Designing a minibinder against acetoin utilization protein AcuB

The target is AcuB from Gammaproteobacteria, possibly a single domain of it: MKIEKIMTKEIVSVQMDNTLAHVKQLFENHKFHHLLVIENKKLVGILSDRDFLKAISPNIDTAMESIKDVASLNKRVHQIMSRKLVTLHPNNGLFSAIQTFNKHRVSCIPVVTSDNQAVGILSWRDVFTYIETKQLEKLLAQ

The starting binder is a helical protein of 75 residues: MSELERFNAVMDSEEFDPVLAETVRAIYRAVGRREFLRRLRRGDDGDEEVAEFFRRALRALGEHLERRLRRALAQ

The site on the target is largely helical. It combines hydrophobic side chains, including Phe95, Ile98, Trp124, Phe128 and Ile131, with charged ones such as Arg50, Arg105, Arg125 and Glu132. All structures and binding outcomes here are computed, and none comes from an experiment. Each design makes its substitutions in the best binder so far.

Design 1. Relative to the starting binder, changing asparagine 8 to aspartate and valine 24 to isoleucine makes the predicted interaction much stronger. In helix 1, Asn8 has no steady contact, whereas Asp8 hydrogen-bonds to the target backbone at Gly93, Phe95 and Ser96, and to the Ser96 side chain. A carboxylate suits the exposed backbone NH groups at the start of a helix, which may explain the gain. However, position 24 in helix 2 also changes partners, from target Gln135 to Ile131 and Glu132, so the credit cannot be divided. Both substitutions carry forward.

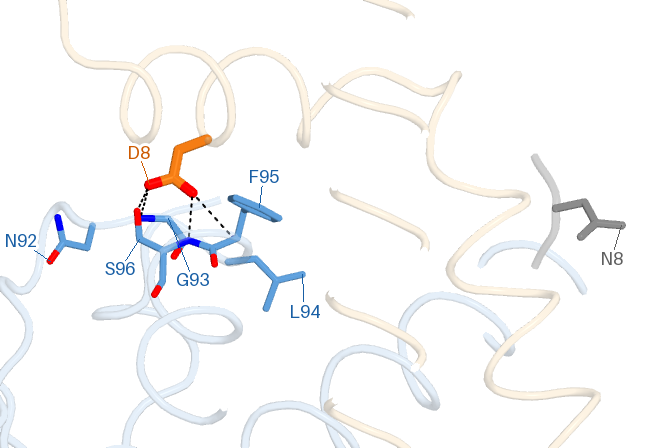
Asparagine 8 to aspartate beside target Gly93, Phe95 and Ser96, with the old side chain overlaid in gray, the new one in orange and target residues in blue. Each close-up shows one of several predicted models, with close polar atoms joined by dashes; the discussion ignores those that don't recur across predictions.

Design 2. I'd call aspartate 8 to serine with glycine 62 to aspartate a heavy loser for predicted binding. No reliable bound arrangement emerges, so there are no new contacts to read. Serine is shorter and uncharged, and may not sustain the hydrogen bonds of Asp8. In helix 4, Asp62 puts a charge where glycine only grazes target Phe95, Ile98, Gln99 and Asn102. Either could be responsible, and neither is kept.

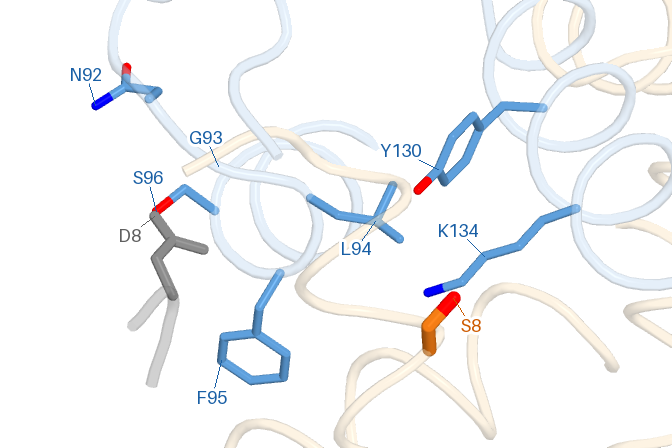
Aspartate 8 to serine, overlaid on the earlier pose near target Gly93, Phe95 and Ser96.

Design 3. Phenylalanine 7 to leucine is predicted to be favorable for binding. Both side chains rest against target Phe95 from helix 1. Elsewhere, binder Leu4 gains contact with target Ser96, while Asp8 loses its bond to Gly93. The smaller leucine may let the helix settle better, although the contacts do not establish this. Leu7 joins the best design so far.

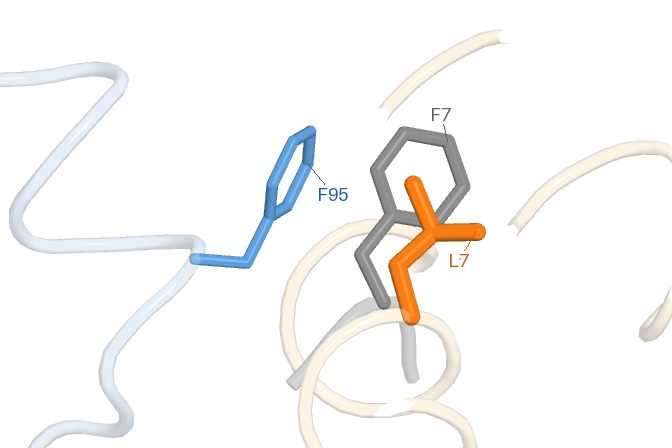
Phenylalanine 7 to leucine next to target Phe95.

Design 4. Relative to the best design so far, leucine 20 to aspartate with alanine 51 to glutamate strengthens the modelled interaction. In helix 4, Ala51 only brushes target Trp124, while the longer, acidic Glu51 forms a salt bridge with target Arg50. Loop residue 20 gives up its packing on target Ile131 and Lys134, but binder Val19 takes over that surface. The salt bridge is a plausible contributor, though untested alone. Both substitutions stay.

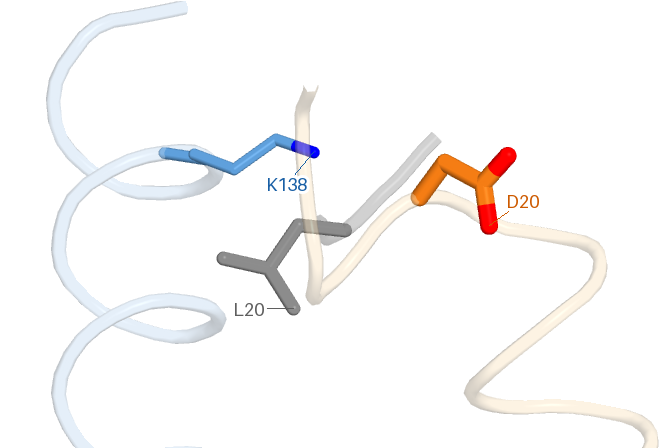
Leucine 20 to aspartate, with the old binder overlaid, near target Lys138.

Design 5. I'd call valine 19 to isoleucine with glycine 62 to glutamate a loser for computed binding. Ile19 keeps the loop's contacts and adds target Tyr130. Glu62 packs against target Phe95, Ile98 and Gln99 and hydrogen-bonds to Asn102. Meanwhile, binder Asp8 loses packing and its bond to the target's Phe95 backbone. New contacts may come at the expense of better ones, and the pair is dropped.

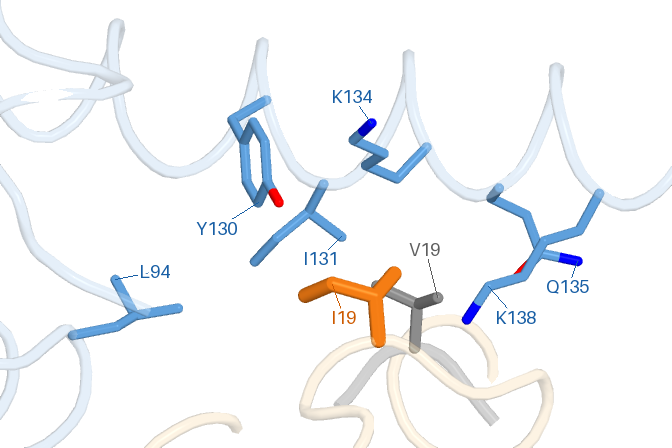
Valine 19 to isoleucine among target Tyr130, Ile131, Lys134 and Lys138.

Design 6. Phenylalanine 54 to methionine with glycine 62 to glutamine is predicted to be unfavorable for binding. In helix 4, Met54 still meets target Trp124 and Phe128, but without an aromatic ring. Gln62 makes the same contacts as Glu62, and binder Asp8 again loses its bond to target Phe95. Since glutamine is neutral, crowding at position 62 is a more consistent explanation than charge. Neither substitution is retained.

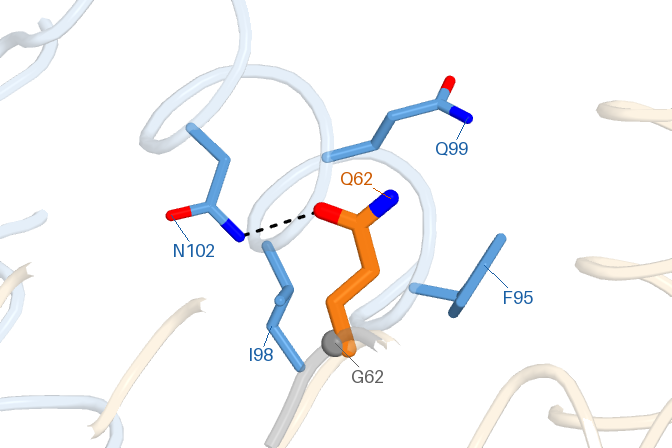
Glycine 62 to glutamine facing target Phe95, Ile98, Gln99 and Asn102.

Design 7. Against the best design so far, aspartate 45 to threonine with phenylalanine 54 to tyrosine weakens the predicted interaction. Loop residue Asp45 lies against target Trp124 and forms a salt bridge with Arg125. Thr45 gives up both for a hydrogen bond and packing with target His33, probably a poor trade. Tyr54 keeps the same aromatic partners but brings a polar hydroxyl. Both are discarded.

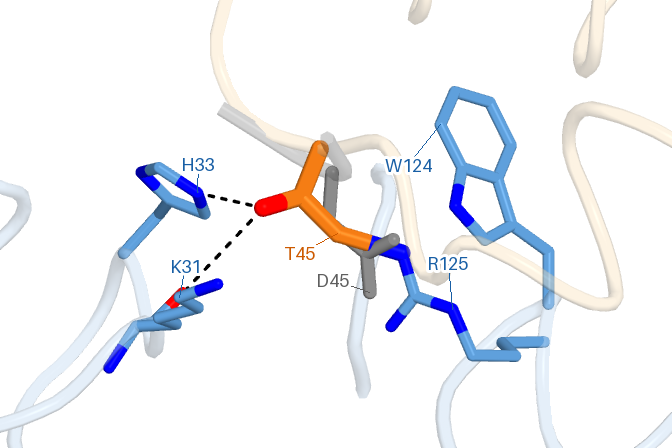
Aspartate 45 to threonine near target His33, Trp124 and Arg125.

Design 8. I'd call glutamate 51 to histidine with leucine 69 to phenylalanine a major loser for modelled binding. His51 lacks the negative charge that pairs with target Arg50 and makes only glancing contacts. Farther along helix 4, the bulkier Phe69 fails to keep leucine's contact with target Phe95. Either loss could matter, and Glu51 and Leu69 remain.

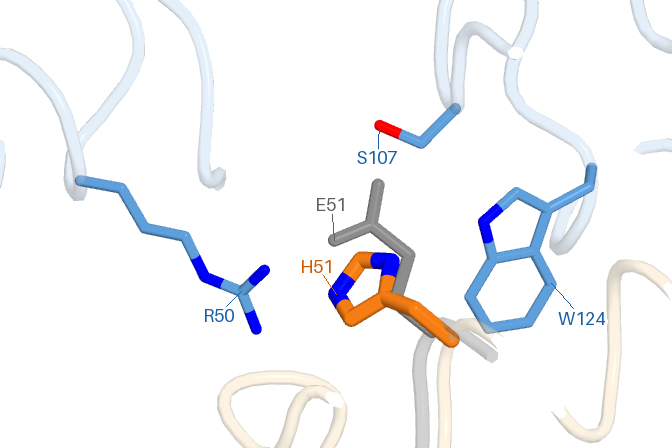
Glutamate 51 to histidine near target Arg50, Ser107 and Trp124.

Design 9. Leucine 4 to proline with leucine 61 to glutamate is computed to be strongly unfavorable for binding. The binder has no dependable placement on the target. Leu4 normally touches target Phe95 and Ser96, and proline may distort helix 1. Leu61, in helix 4, sits among target Ile98, Phe128 and Ile131, where burying a carboxylate should be costly. Both leucines stay.

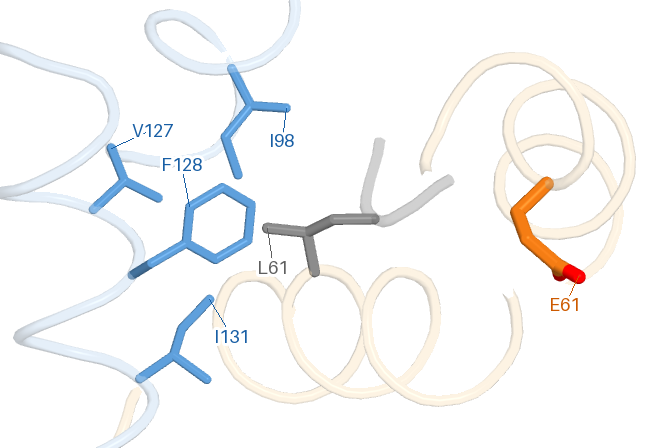
Leucine 61 to glutamate, overlaid on the earlier pose among target Ile98, Val127, Phe128 and Ile131.

Design 10. Compared with the best design so far, isoleucine 27 to leucine leaves the predicted interaction about as strong as before. From helix 2, Ile27 just reaches target Phe128, while Leu27 packs against it. The closer contact brings no evident benefit, suggesting that either hydrophobic shape will do. Ile27 is retained.

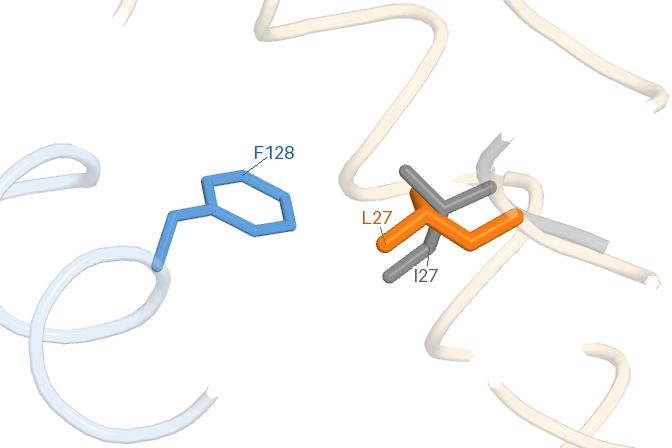
Isoleucine 27 to leucine beside target Phe128.

Design 11. I'd call aspartate 12 to leucine with aspartate 17 to tyrosine a loser for predicted binding. In helix 1, Leu12 packs on target Met1, Lys2 and Gly93 but cannot make aspartate's hydrogen bond to the Met1 backbone. In the following loop, Tyr17 replaces a salt bridge to target Lys138 with a faint contact. Added bulk apparently does not repay these polar losses, so neither substitution is adopted.

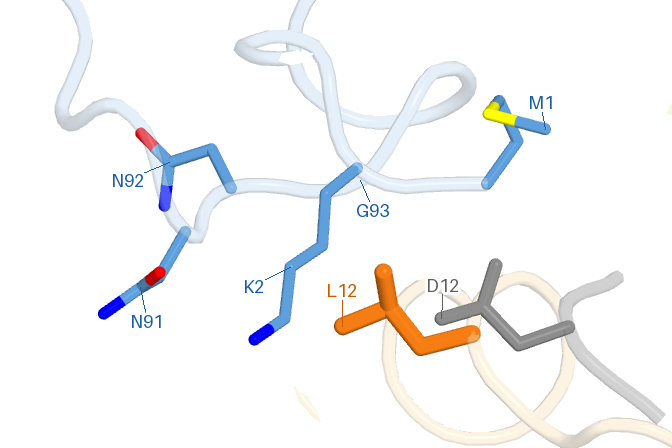
Aspartate 12 to leucine near target Met1, Lys2 and Gly93.

Design 12. Aspartate 17 to glutamate with phenylalanine 54 to tryptophan is predicted to be unfavorable for binding. Glu17 preserves the salt bridge to target Lys138, and Trp54 still contacts target Trp124 and Phe128. However, binder Gly43, Asp45 and Gly46 lose contacts with target Arg125, Trp124 and His33, respectively. The larger ring may displace this loop, though its effect is not isolated. The pair is set aside.

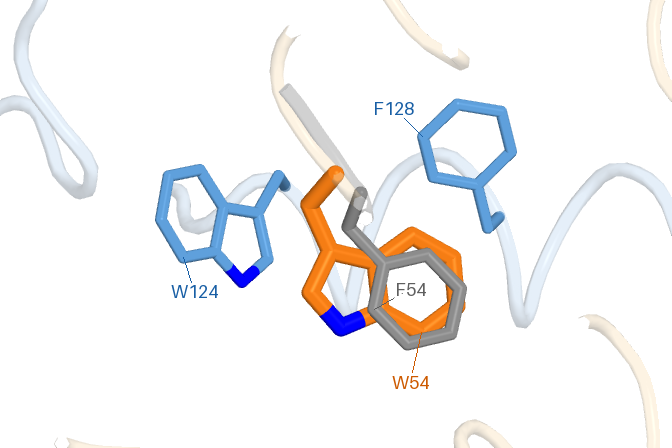
Phenylalanine 54 to tryptophan against target Trp124 and Phe128.

Design 13. Relative to the best design so far, leucine 4 to asparagine with phenylalanine 54 to valine makes the computed interaction weaker. Polar Asn4 only skims target Phe95 and Gln99, and nearby binder Asp8 loses some of its contacts. The small Val54 still touches target Trp124 but no longer reaches Phe128. Reduced hydrophobic packing at both positions is a likely explanation. Neither change carries forward.

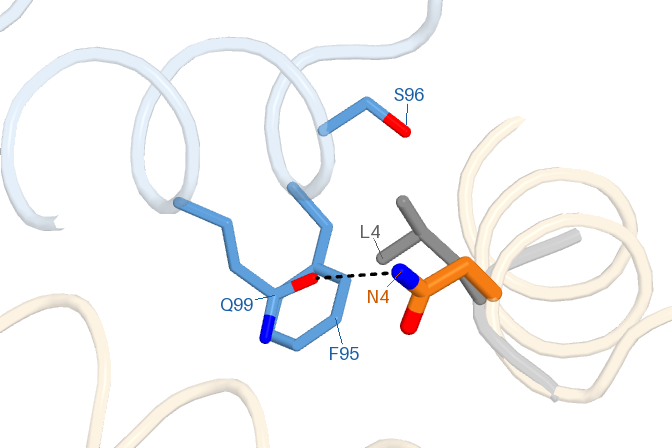
Leucine 4 to asparagine near target Phe95, Ser96 and Gln99.

Design 14. I'd call aspartate 45 to glutamate with leucine 69 to tryptophan a loser for modelled binding. Glu45 keeps the packing on target Trp124 and the salt bridge with Arg125. Trp69, like Phe69 earlier, has no steady contact, and binder Leu4 and Asp8 also lose contacts with target Phe95. This casts more suspicion on the large ring, without proving it responsible. Both substitutions are dropped.

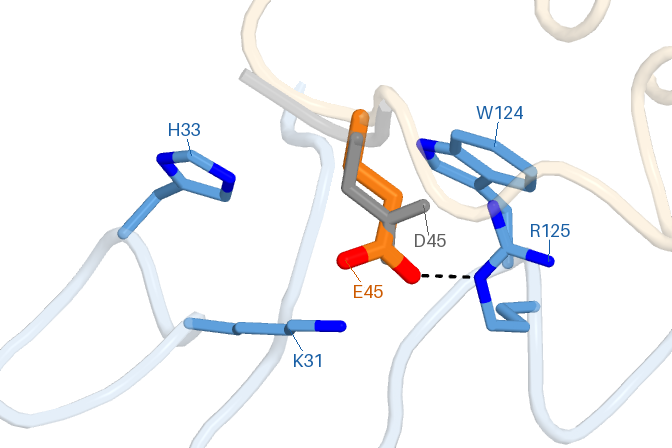
Aspartate 45 to glutamate beside target Trp124 and Arg125.

Design 15. Alanine 21 to aspartate with glycine 46 to asparagine is predicted to be neutral for binding. Position 21, in helix 2, has no steady target contact either way. Loop residue 46 exchanges backbone hydrogen bonds to target His33 and Arg50 for packing on His33, and binder Gly43 loses its bond to target Arg125. These loop bonds therefore seem dispensable or replaceable. The best design so far stands.

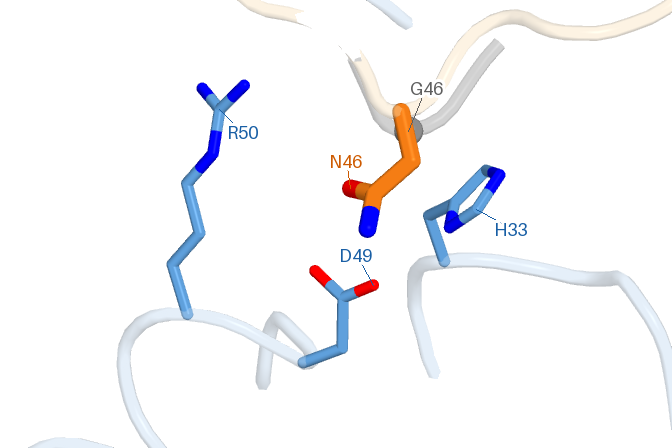
Glycine 46 to asparagine near target His33, Asp49 and Arg50.

Design 16. Relative to the best design so far, leucine 37 to arginine with arginine 39 to glutamate makes the predicted interaction neither stronger nor weaker. Both positions lie in helix 3. Arg37 loses leucine's faint contact with target Glu132, and position 39 only grazes target Arg125 either way. The new charges complement those target residues, but no salt bridge forms with them. Neither is kept.

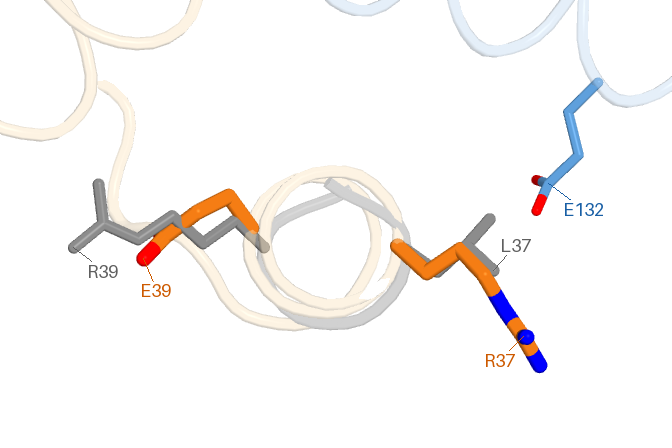
Leucine 37 to arginine and arginine 39 to glutamate, shown with target Glu132.

The best overall is design 4, which carries Leu7, Asp8, Asp20, Ile24 and Glu51. It is predicted to bind much better than the starting binder, with a confidently modelled interface.

Its sequence is: MSELERLDAVMDSEEFDPVDAETIRAIYRAVGRREFLRRLRRGDDGDEEVEEFFRRALRALGEHLERRLRRALAQ

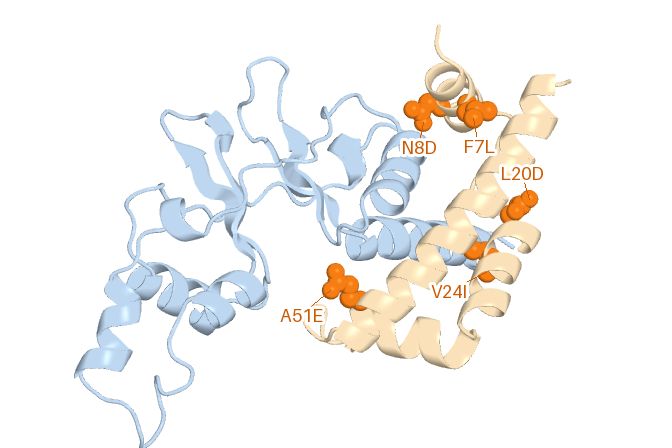
The final complex, with the target in pale blue, the binder in pale orange and the side chains that differ from the start as orange spheres.

The predictions favor a binder that covers the target's hydrophobic patches with closely fitting side chains. Binder Leu4, Leu7, Met11, Leu65 and Leu69 gather around target Phe95. Binder Phe54, Leu58 and Leu61 together cover target Ile98, Phe101, Trp124, Phe128 and Ile131. Leucine is preferred to phenylalanine at position 7, the only gain traced to a single substitution.

Around this core, the predictions favor acidic residues with definite partners. Binder Asp8 meets the target backbone at Phe95 and Ser96, and Asp12 meets it at Met1. Binder Asp17, Asp45 and Glu51 pair with target Lys138, Arg125 and Arg50, respectively.

The models argue against adding a side chain at binder Gly62, replacing Phe54, placing large aromatics at 69, or putting proline or polar residues in place of Leu4 and Leu61. These cautions all come from paired substitutions, so individual blame remains uncertain. Binder positions 21, 27, 37, 39 and 46 appear tolerant of the changes tried. Above all, the predictions favor preserving the existing packing and polar anchors over simply adding contacts.